Interviewer: The target is an anti-sigma factor antagonist from Bacillales: MFTFNIIRENEDNAVIYFLGDLDIEVTEMMEDEIFPSLQSFKTIDINLSNVPFVDSTGIGLLINLIETLKKDEVVITISDVAPQVKDIFEIIQLPDILGHETFK

The starting nanobody, numbered sequentially, is: QLQLVESGGGLVQPGGSLRLSCEASGFISDSDLMAWYRQAPGKQRELVAFIFKTYLKIYADSVKGRFTISRDNAKNTVYLQMNSLRPEDTAIYYCAKLQDNPSGELQIYWGKGTPVTVSS

The two are predicted to dock like this:
Amino acid sequence: MFTFNIIRENEDNAVIYFLGDLDIEVTEMMEDEIFPSLQSFKTIDINLSNVPFVDSTGIGLLINLIETLKKDEVVITISDVAPQVKDIFEIIQLPDILGHETFK
Amino acid sequence: QLQLVESGGGLVQPGGSLRLSCEASGFISDSDLMAWYRQAPGKQRELVAFIFKTYLKIYADSVKGRFTISRDNAKNTVYLQMNSLRPEDTAIYYCAKLQDNPSGELQIYWGKGTPVTVSS
Repeated sequence: MFTFNIIRENEDNAVIYFLGDLDIEVTEMMEDEIFPSLQSFKTIDINLSNVPFVDSTGIGLLINLIETLKKDEVVITISDVAPQVKDIFEIIQLPDILGHETFK
Repeated sequence: QLQLVESGGGLVQPGGSLRLSCEASGFISDSDLMAWYRQAPGKQRELVAFIFKTYLKIYADSVKGRFTISRDNAKNTVYLQMNSLRPEDTAIYYCAKLQDNPSGELQIYWGKGTPVTVSS
């Protein structure tokens, strides 16, 4: 049900589009497909416009991806968060802990 | 119904250490997102740290390097080790679990809180 699409903007910059619900079902794809595909870029924008739902596990998976890439010195942003998902991020105070500059 | 009970708070001098515990009455899996929040007098509750799995640990900038969150899923317990305490850390500390309800809505289950006072 969940899938992703990577659009390379140039050698160093990419946008990844997530499509579908971000939940526990995404675990193996995050670890085995998404993370390895993103390691070679210097900047990555994660577009969430097609992610209508996140659960607590999905939030954890997203944060793990972001923090792991930041350890590889990748600059990460998040864009186009759907209103209902944005409300969840604000309730848990995700921008305060990831940095407000991460969110576009 | 899930209950979270914090313990380990108290009065401590600046520079001291405390270890908070949060015991859950129900099962906590590795995939459950657990957190510590705190609320100082007159301020809004703020996120201190959260843990996903045993290894993803994220901290507020104000506590980074001084606090360590951990979990023991066999004991249904989450910990917050607080070192190098400052007066600014004075607050009621709340354990939290981000819970998905059957309707798909996410909610936060709060513990009762444990008070921490850092004062000379």

Designer: All structures and binding outcomes here are computed, not measured.

Interviewer: Is the S31Q+F52H candidate predicted to bind more poorly than the starting template?

Designer: Yes, more poorly. Binder Q31 keeps a backbone hydrogen bond to target T57 and adds contact with I24. But where binder F52 covers target T57, G60 and L61, histidine reaches only G60, which may outweigh that gain.

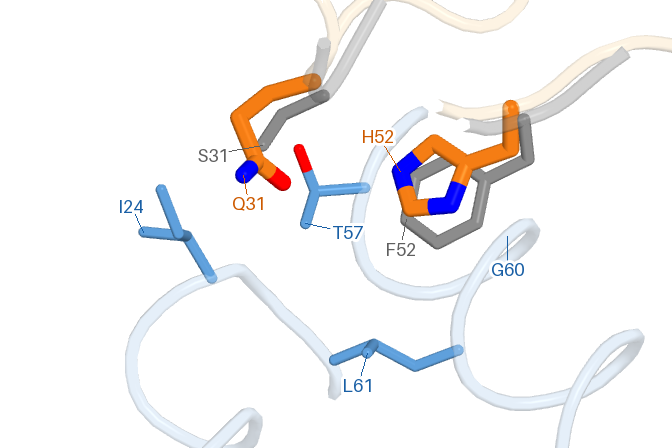
S31Q+F52H beside target I24, T57, G60 and L61, with old side chains gray, new ones orange and target residues blue. In every panel, a dashed line is a polar contact in that particular model; the text counts only contacts that most of the models share.

Interviewer: Is I58Y+Y59V tolerated without loss of predicted affinity?

Designer: No, much is lost. In the template's CDR2, I58 rests against target I63, E67 and I97, while binder Y59 only grazes I97. The candidate cannot be placed reliably, so contacts can't tell us which swap is responsible.

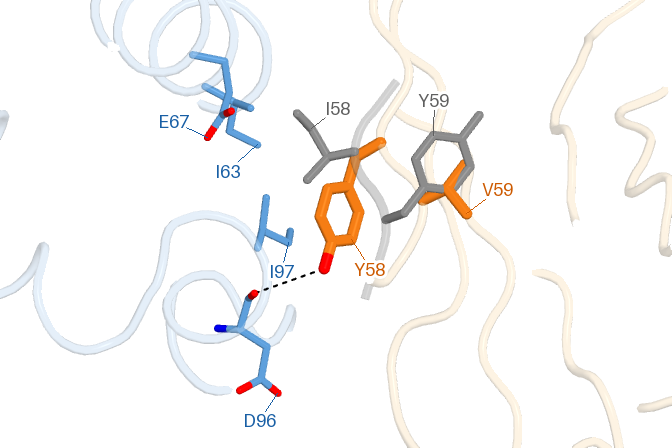
I58Y+Y59V beside target I63, E67, D96 and I97.

Interviewer: Is L33D+F52H harmful or helpful to the modelled complex?

Designer: Very harmful, leaving no dependable binding arrangement. Binder L33 lies at the edge of target S56 and I59. Putting a charge there may be costly, on top of replacing the phenyl ring over target G60 and L61.

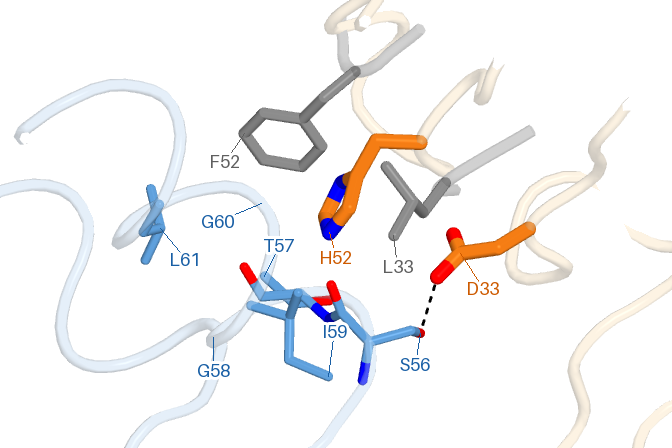
L33D+F52H beside target S56 through L61.

Interviewer: Is F52L expected to be a poorer binder than the template?

Designer: Yes, far poorer, and its position on the target is uncertain. Leucine is still hydrophobic, so greasiness alone seems insufficient to replace the ring against target T57, G60 and L61.

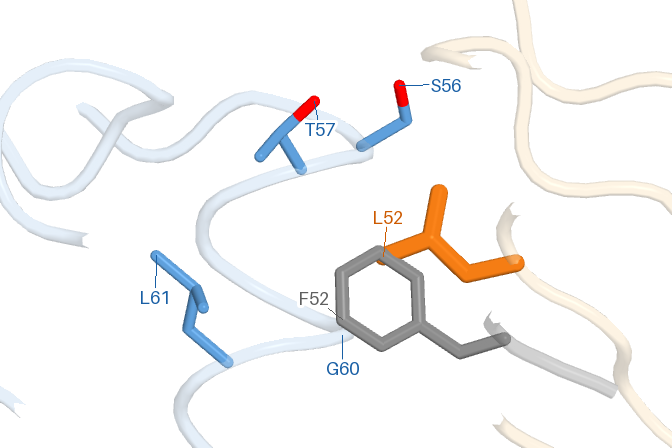
F52L beside target S56, T57, G60 and L61.

Interviewer: Is Y55E+L98F tolerated?

Designer: Yes, with predicted affinity about unchanged, so the template stays. Binder position 55 gives up only glancing contact with target E31 and N64, and phenylalanine at 98, in CDR3, meets target I92 as leucine does.

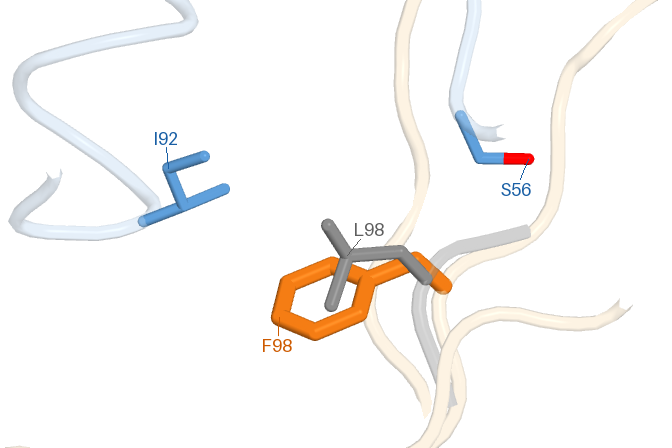
L98F beside target S56 and I92.

Interviewer: Does F52Y+I108L harm or help the complex?

Designer: Neither; it is predicted to be roughly neutral and isn't kept. Binder Y52 retains target G60 but loses T57 and L61, while binder L108 still covers target I91 and I92. New contacts may compensate: binder L98 with target S56 and I59, and binder L106 with target V54.

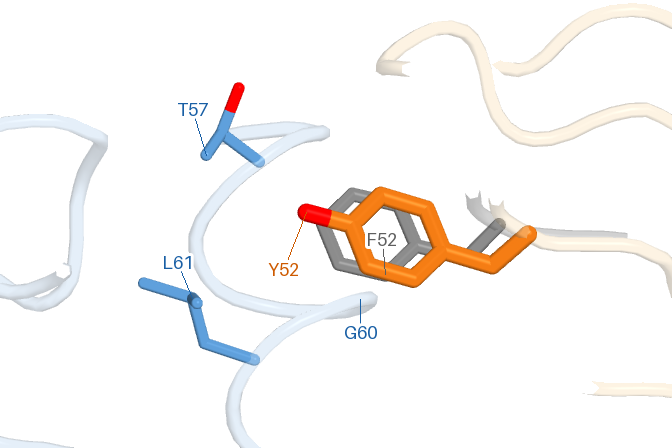
F52Y beside target T57, G60 and L61.

Interviewer: Does F52W make a poorer binder?

Designer: No, a better one by prediction, and it becomes the template. Tryptophan keeps target G60 and L61 and trades T57 for N64. Glycine has no side chain, so the helix probably offers a flat patch that suits a broad ring.

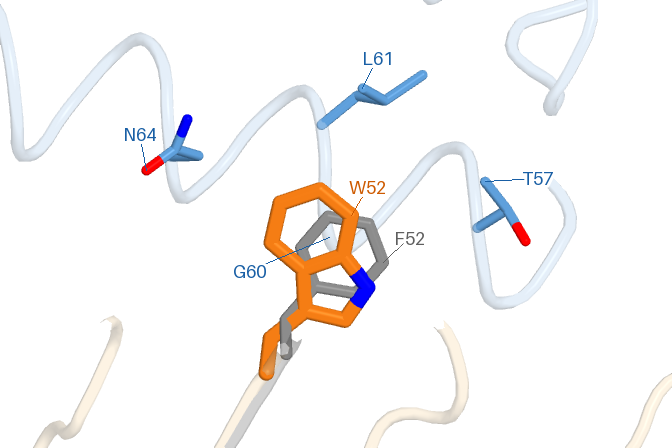
F52W beside target T57, G60, L61 and N64.

Interviewer: Can the template take W52V without losing predicted affinity?

Designer: No, it drops. Valine touches target G60 but falls short of L61 and N64. A new contact between binder L33 and target S56 apparently doesn't make up for that.

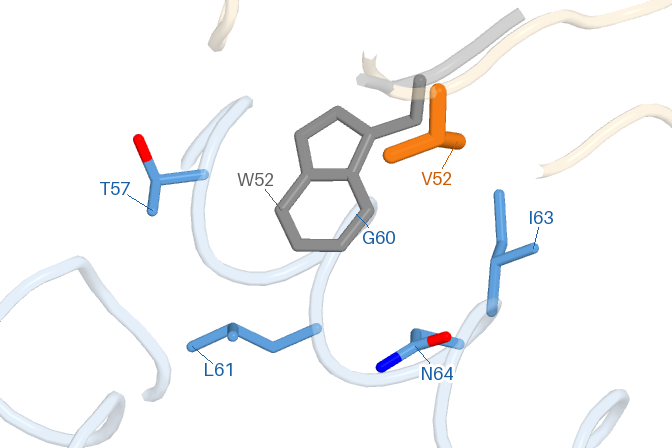
W52V beside target G60, L61 and N64.

Interviewer: Is I58L+I108L harmful or helpful?

Designer: Helpful in the prediction, and both swaps join the template. Binder 58 still meets target I63, E67 and I97, and binder 108 target I91 and I92. Elsewhere, binder L98 and L106 gain target I59 and V54 respectively, while binder L33 and D100 lose their packing against target I59 and D55. The altered branching may improve the fit, but neither swap can take sole credit.

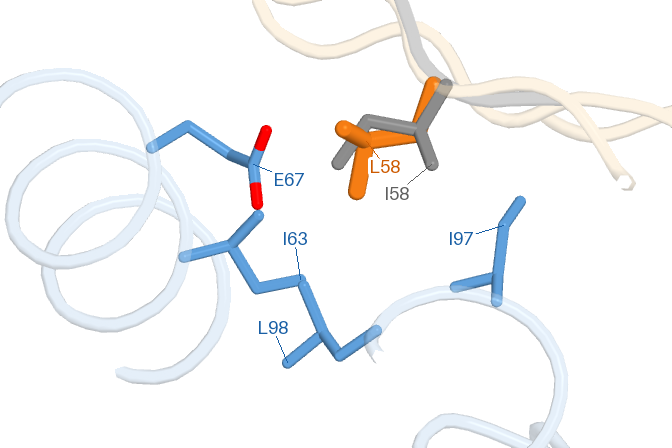
I58L beside target I63, E67, I97 and L98.

Interviewer: Is S31I+W52Y predicted to bind more poorly than this template?

Designer: Yes. Binder S31 only brushes target T57, and isoleucine finds no lasting partner. Tyrosine keeps target G60 but loses L61 and N64, a plausible cause. Packing against target S56 also passes from binder D100 to L33.

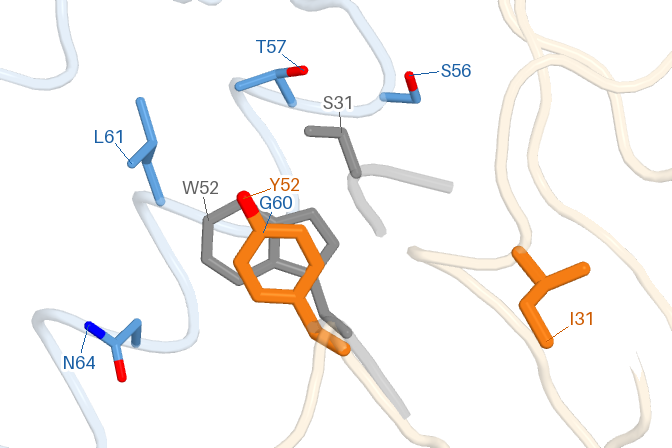
S31I+W52Y beside target S56, T57, G60, L61 and N64.

Interviewer: Does the binder tolerate L98N?

Designer: No, predicted affinity is lost. Leucine lies against target S56, I59 and I92, whereas asparagine merely skims S56 and I92. A polar amide probably suits this largely hydrophobic patch poorly. Binder F50, W52 and L106 also lose contacts, although L33 and W52 gain others.

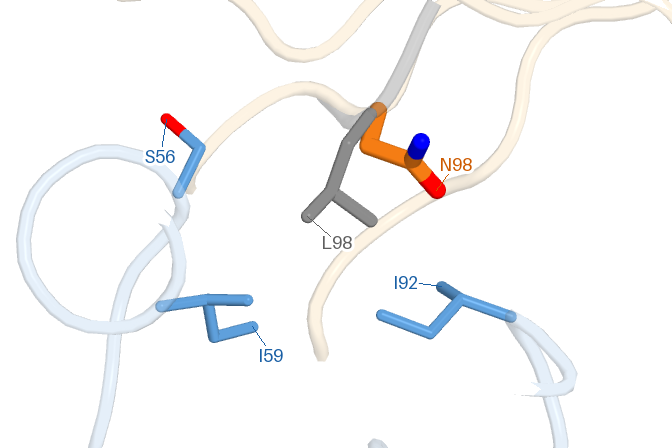
L98N beside target S56, I59 and I92.

Interviewer: Does I28T hurt or help the modelled complex?

Designer: Neither, so the template stands. Neither side chain at this CDR1 position steadily touches the target. Binder L98 loses target I59 without evident cost.

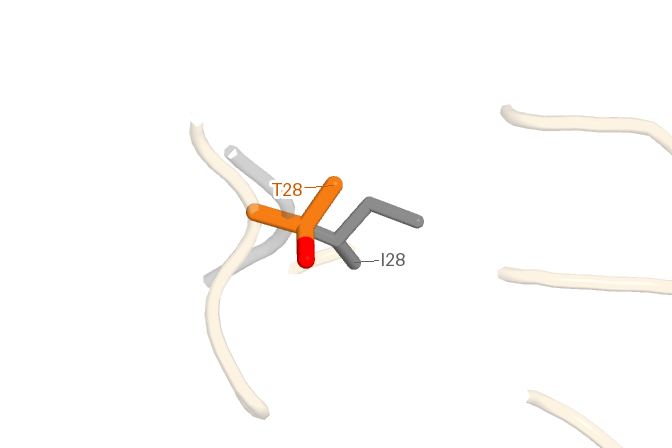
I28T, with no target residue near enough to draw.

Interviewer: Is the W52N+L106N candidate a poorer binder?

Designer: Yes, it is predicted to be much poorer. Binder N52 exchanges packing on target G60, L61 and N64 for a hydrogen bond to the S56 backbone. Binder L106 spans target V54, D55, S56 and I88, but asparagine keeps only I88. Stripping nonpolar surface from both sites likely costs more than the bond repays.

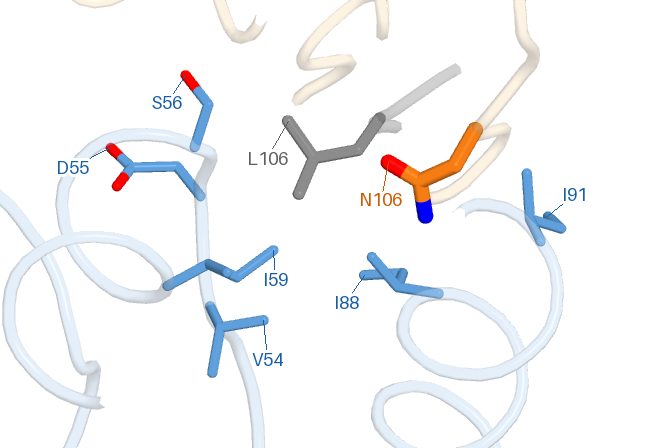
L106N beside target V54, D55, S56 and I88.

Interviewer: Is W52F tolerated without a loss?

Designer: No, computed affinity falls. Phenylalanine keeps target G60 and L61 and regains T57, but gives up N64. That supports the idea that tryptophan's reach along the helix matters.

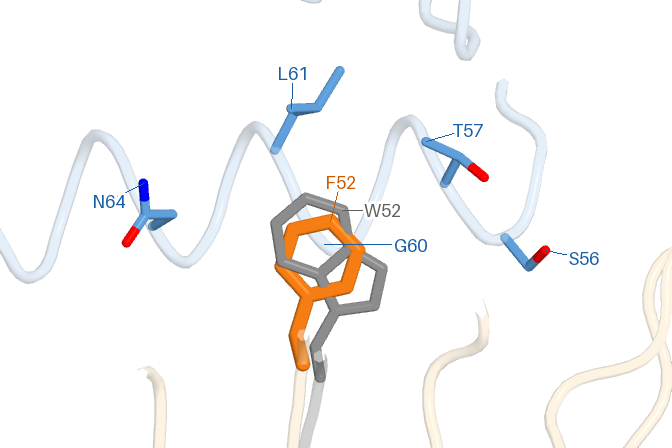
W52F beside target T57, G60, L61 and N64.

Interviewer: Is L106I harmful or helpful?

Designer: Roughly neutral by prediction, so leucine stays. Isoleucine holds target V54, D55 and I88 while losing S56, and binder L98 loses target I59. Keeping a similarly sized hydrophobic side chain seems to be enough.

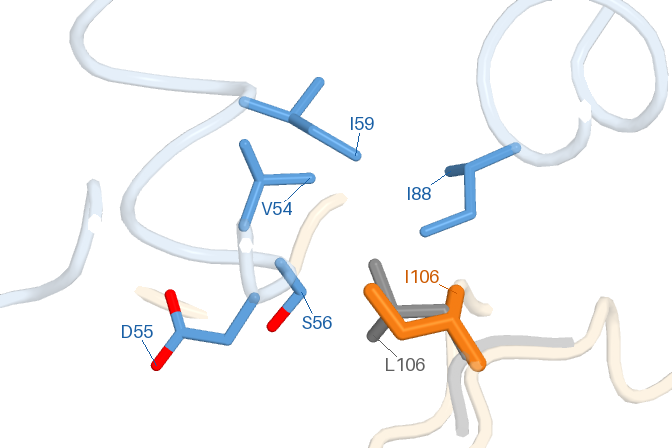
L106I beside target V54, D55, S56, I59 and I88.

Interviewer: Is L58R expected to bind more poorly than the template?

Designer: Yes, by a wide margin. Arginine forms a salt bridge with target E67 and keeps I97, but loses I63. Binder W52, L56 and D100 also lose packing against target N64, E67 and S56 respectively. The charge pair apparently cannot pay for disturbing the hydrophobic fit.

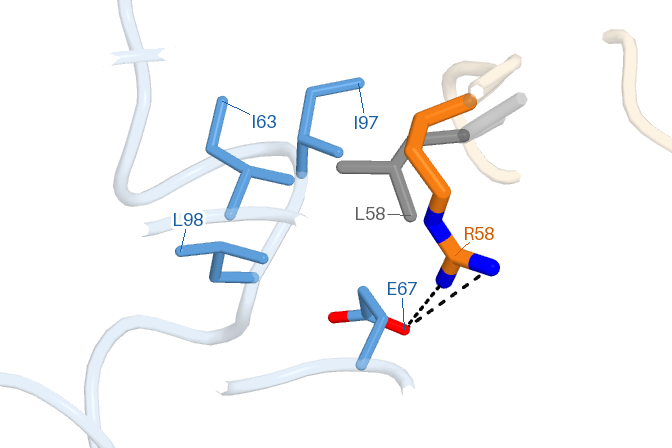
L58R beside target I63, E67, I97 and L98.

Interviewer: Is L33P tolerated?

Designer: Yes, and predicted affinity even improves, so it enters the template. Leucine only grazes target I59 and I63, while proline sits against S56; binder F50 loses target I97. Proline may also stiffen CDR1 in a useful shape, though contacts can't establish that.

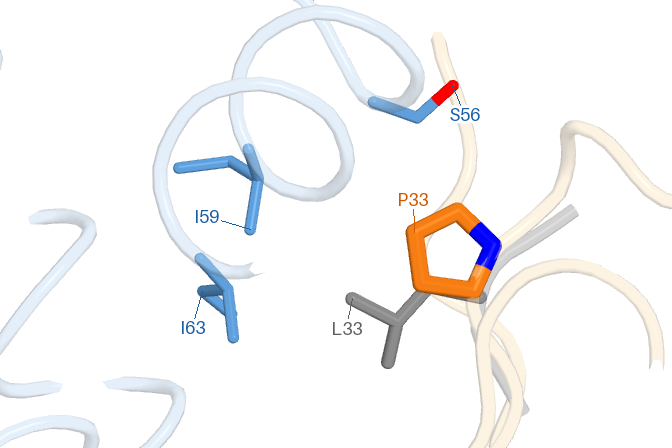
L33P beside target S56, I59 and I63.

Interviewer: Which candidate is best overall?

Designer: The one carrying L33P+F52W+I58L+I108L. It has a confidently modelled interface and is predicted to bind far better than the start: QLQLVESGGGLVQPGGSLRLSCEASGFISDSDPMAWYRQAPGKQRELVAFIWKTYLKLYADSVKGRFTISRDNAKNTVYLQMNSLRPEDTAIYYCAKLQDNPSGELQLYWGKGTPVTVSS

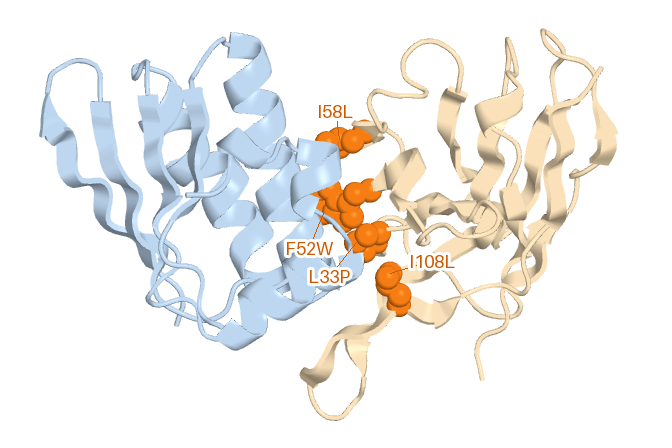
The final complex, with the target pale blue, the binder pale orange and the side chains from L33P+F52W+I58L+I108L as orange spheres.

Interviewer: What does this target want from a binder?

Designer: The predictions favor closely fitted hydrophobic side chains against its helices. In CDR2, that means tryptophan at 52 over target G60, L61 and N64, with binder F50, L56 and L58 gathered around target I63. In CDR3, it means a nonpolar residue at 98 near target I59 and I92, leucine or isoleucine at 106 against target V54 and I88, and an aliphatic residue at 108 against target I91 and I92. Proline is favored at binder 33.

Hydrogen bonds complete the modelled interface: binder Y37 to the backbone of target I92, the backbones of binder R45 and L47 to target Q93, and binder D100 to target S56. No swap tests those positions.

The predictions disfavor smaller residues at binder 52, arginine at 58 and asparagine at 98. More broadly, they argue against giving up hydrophobic packing to gain a hydrogen bond or a salt bridge.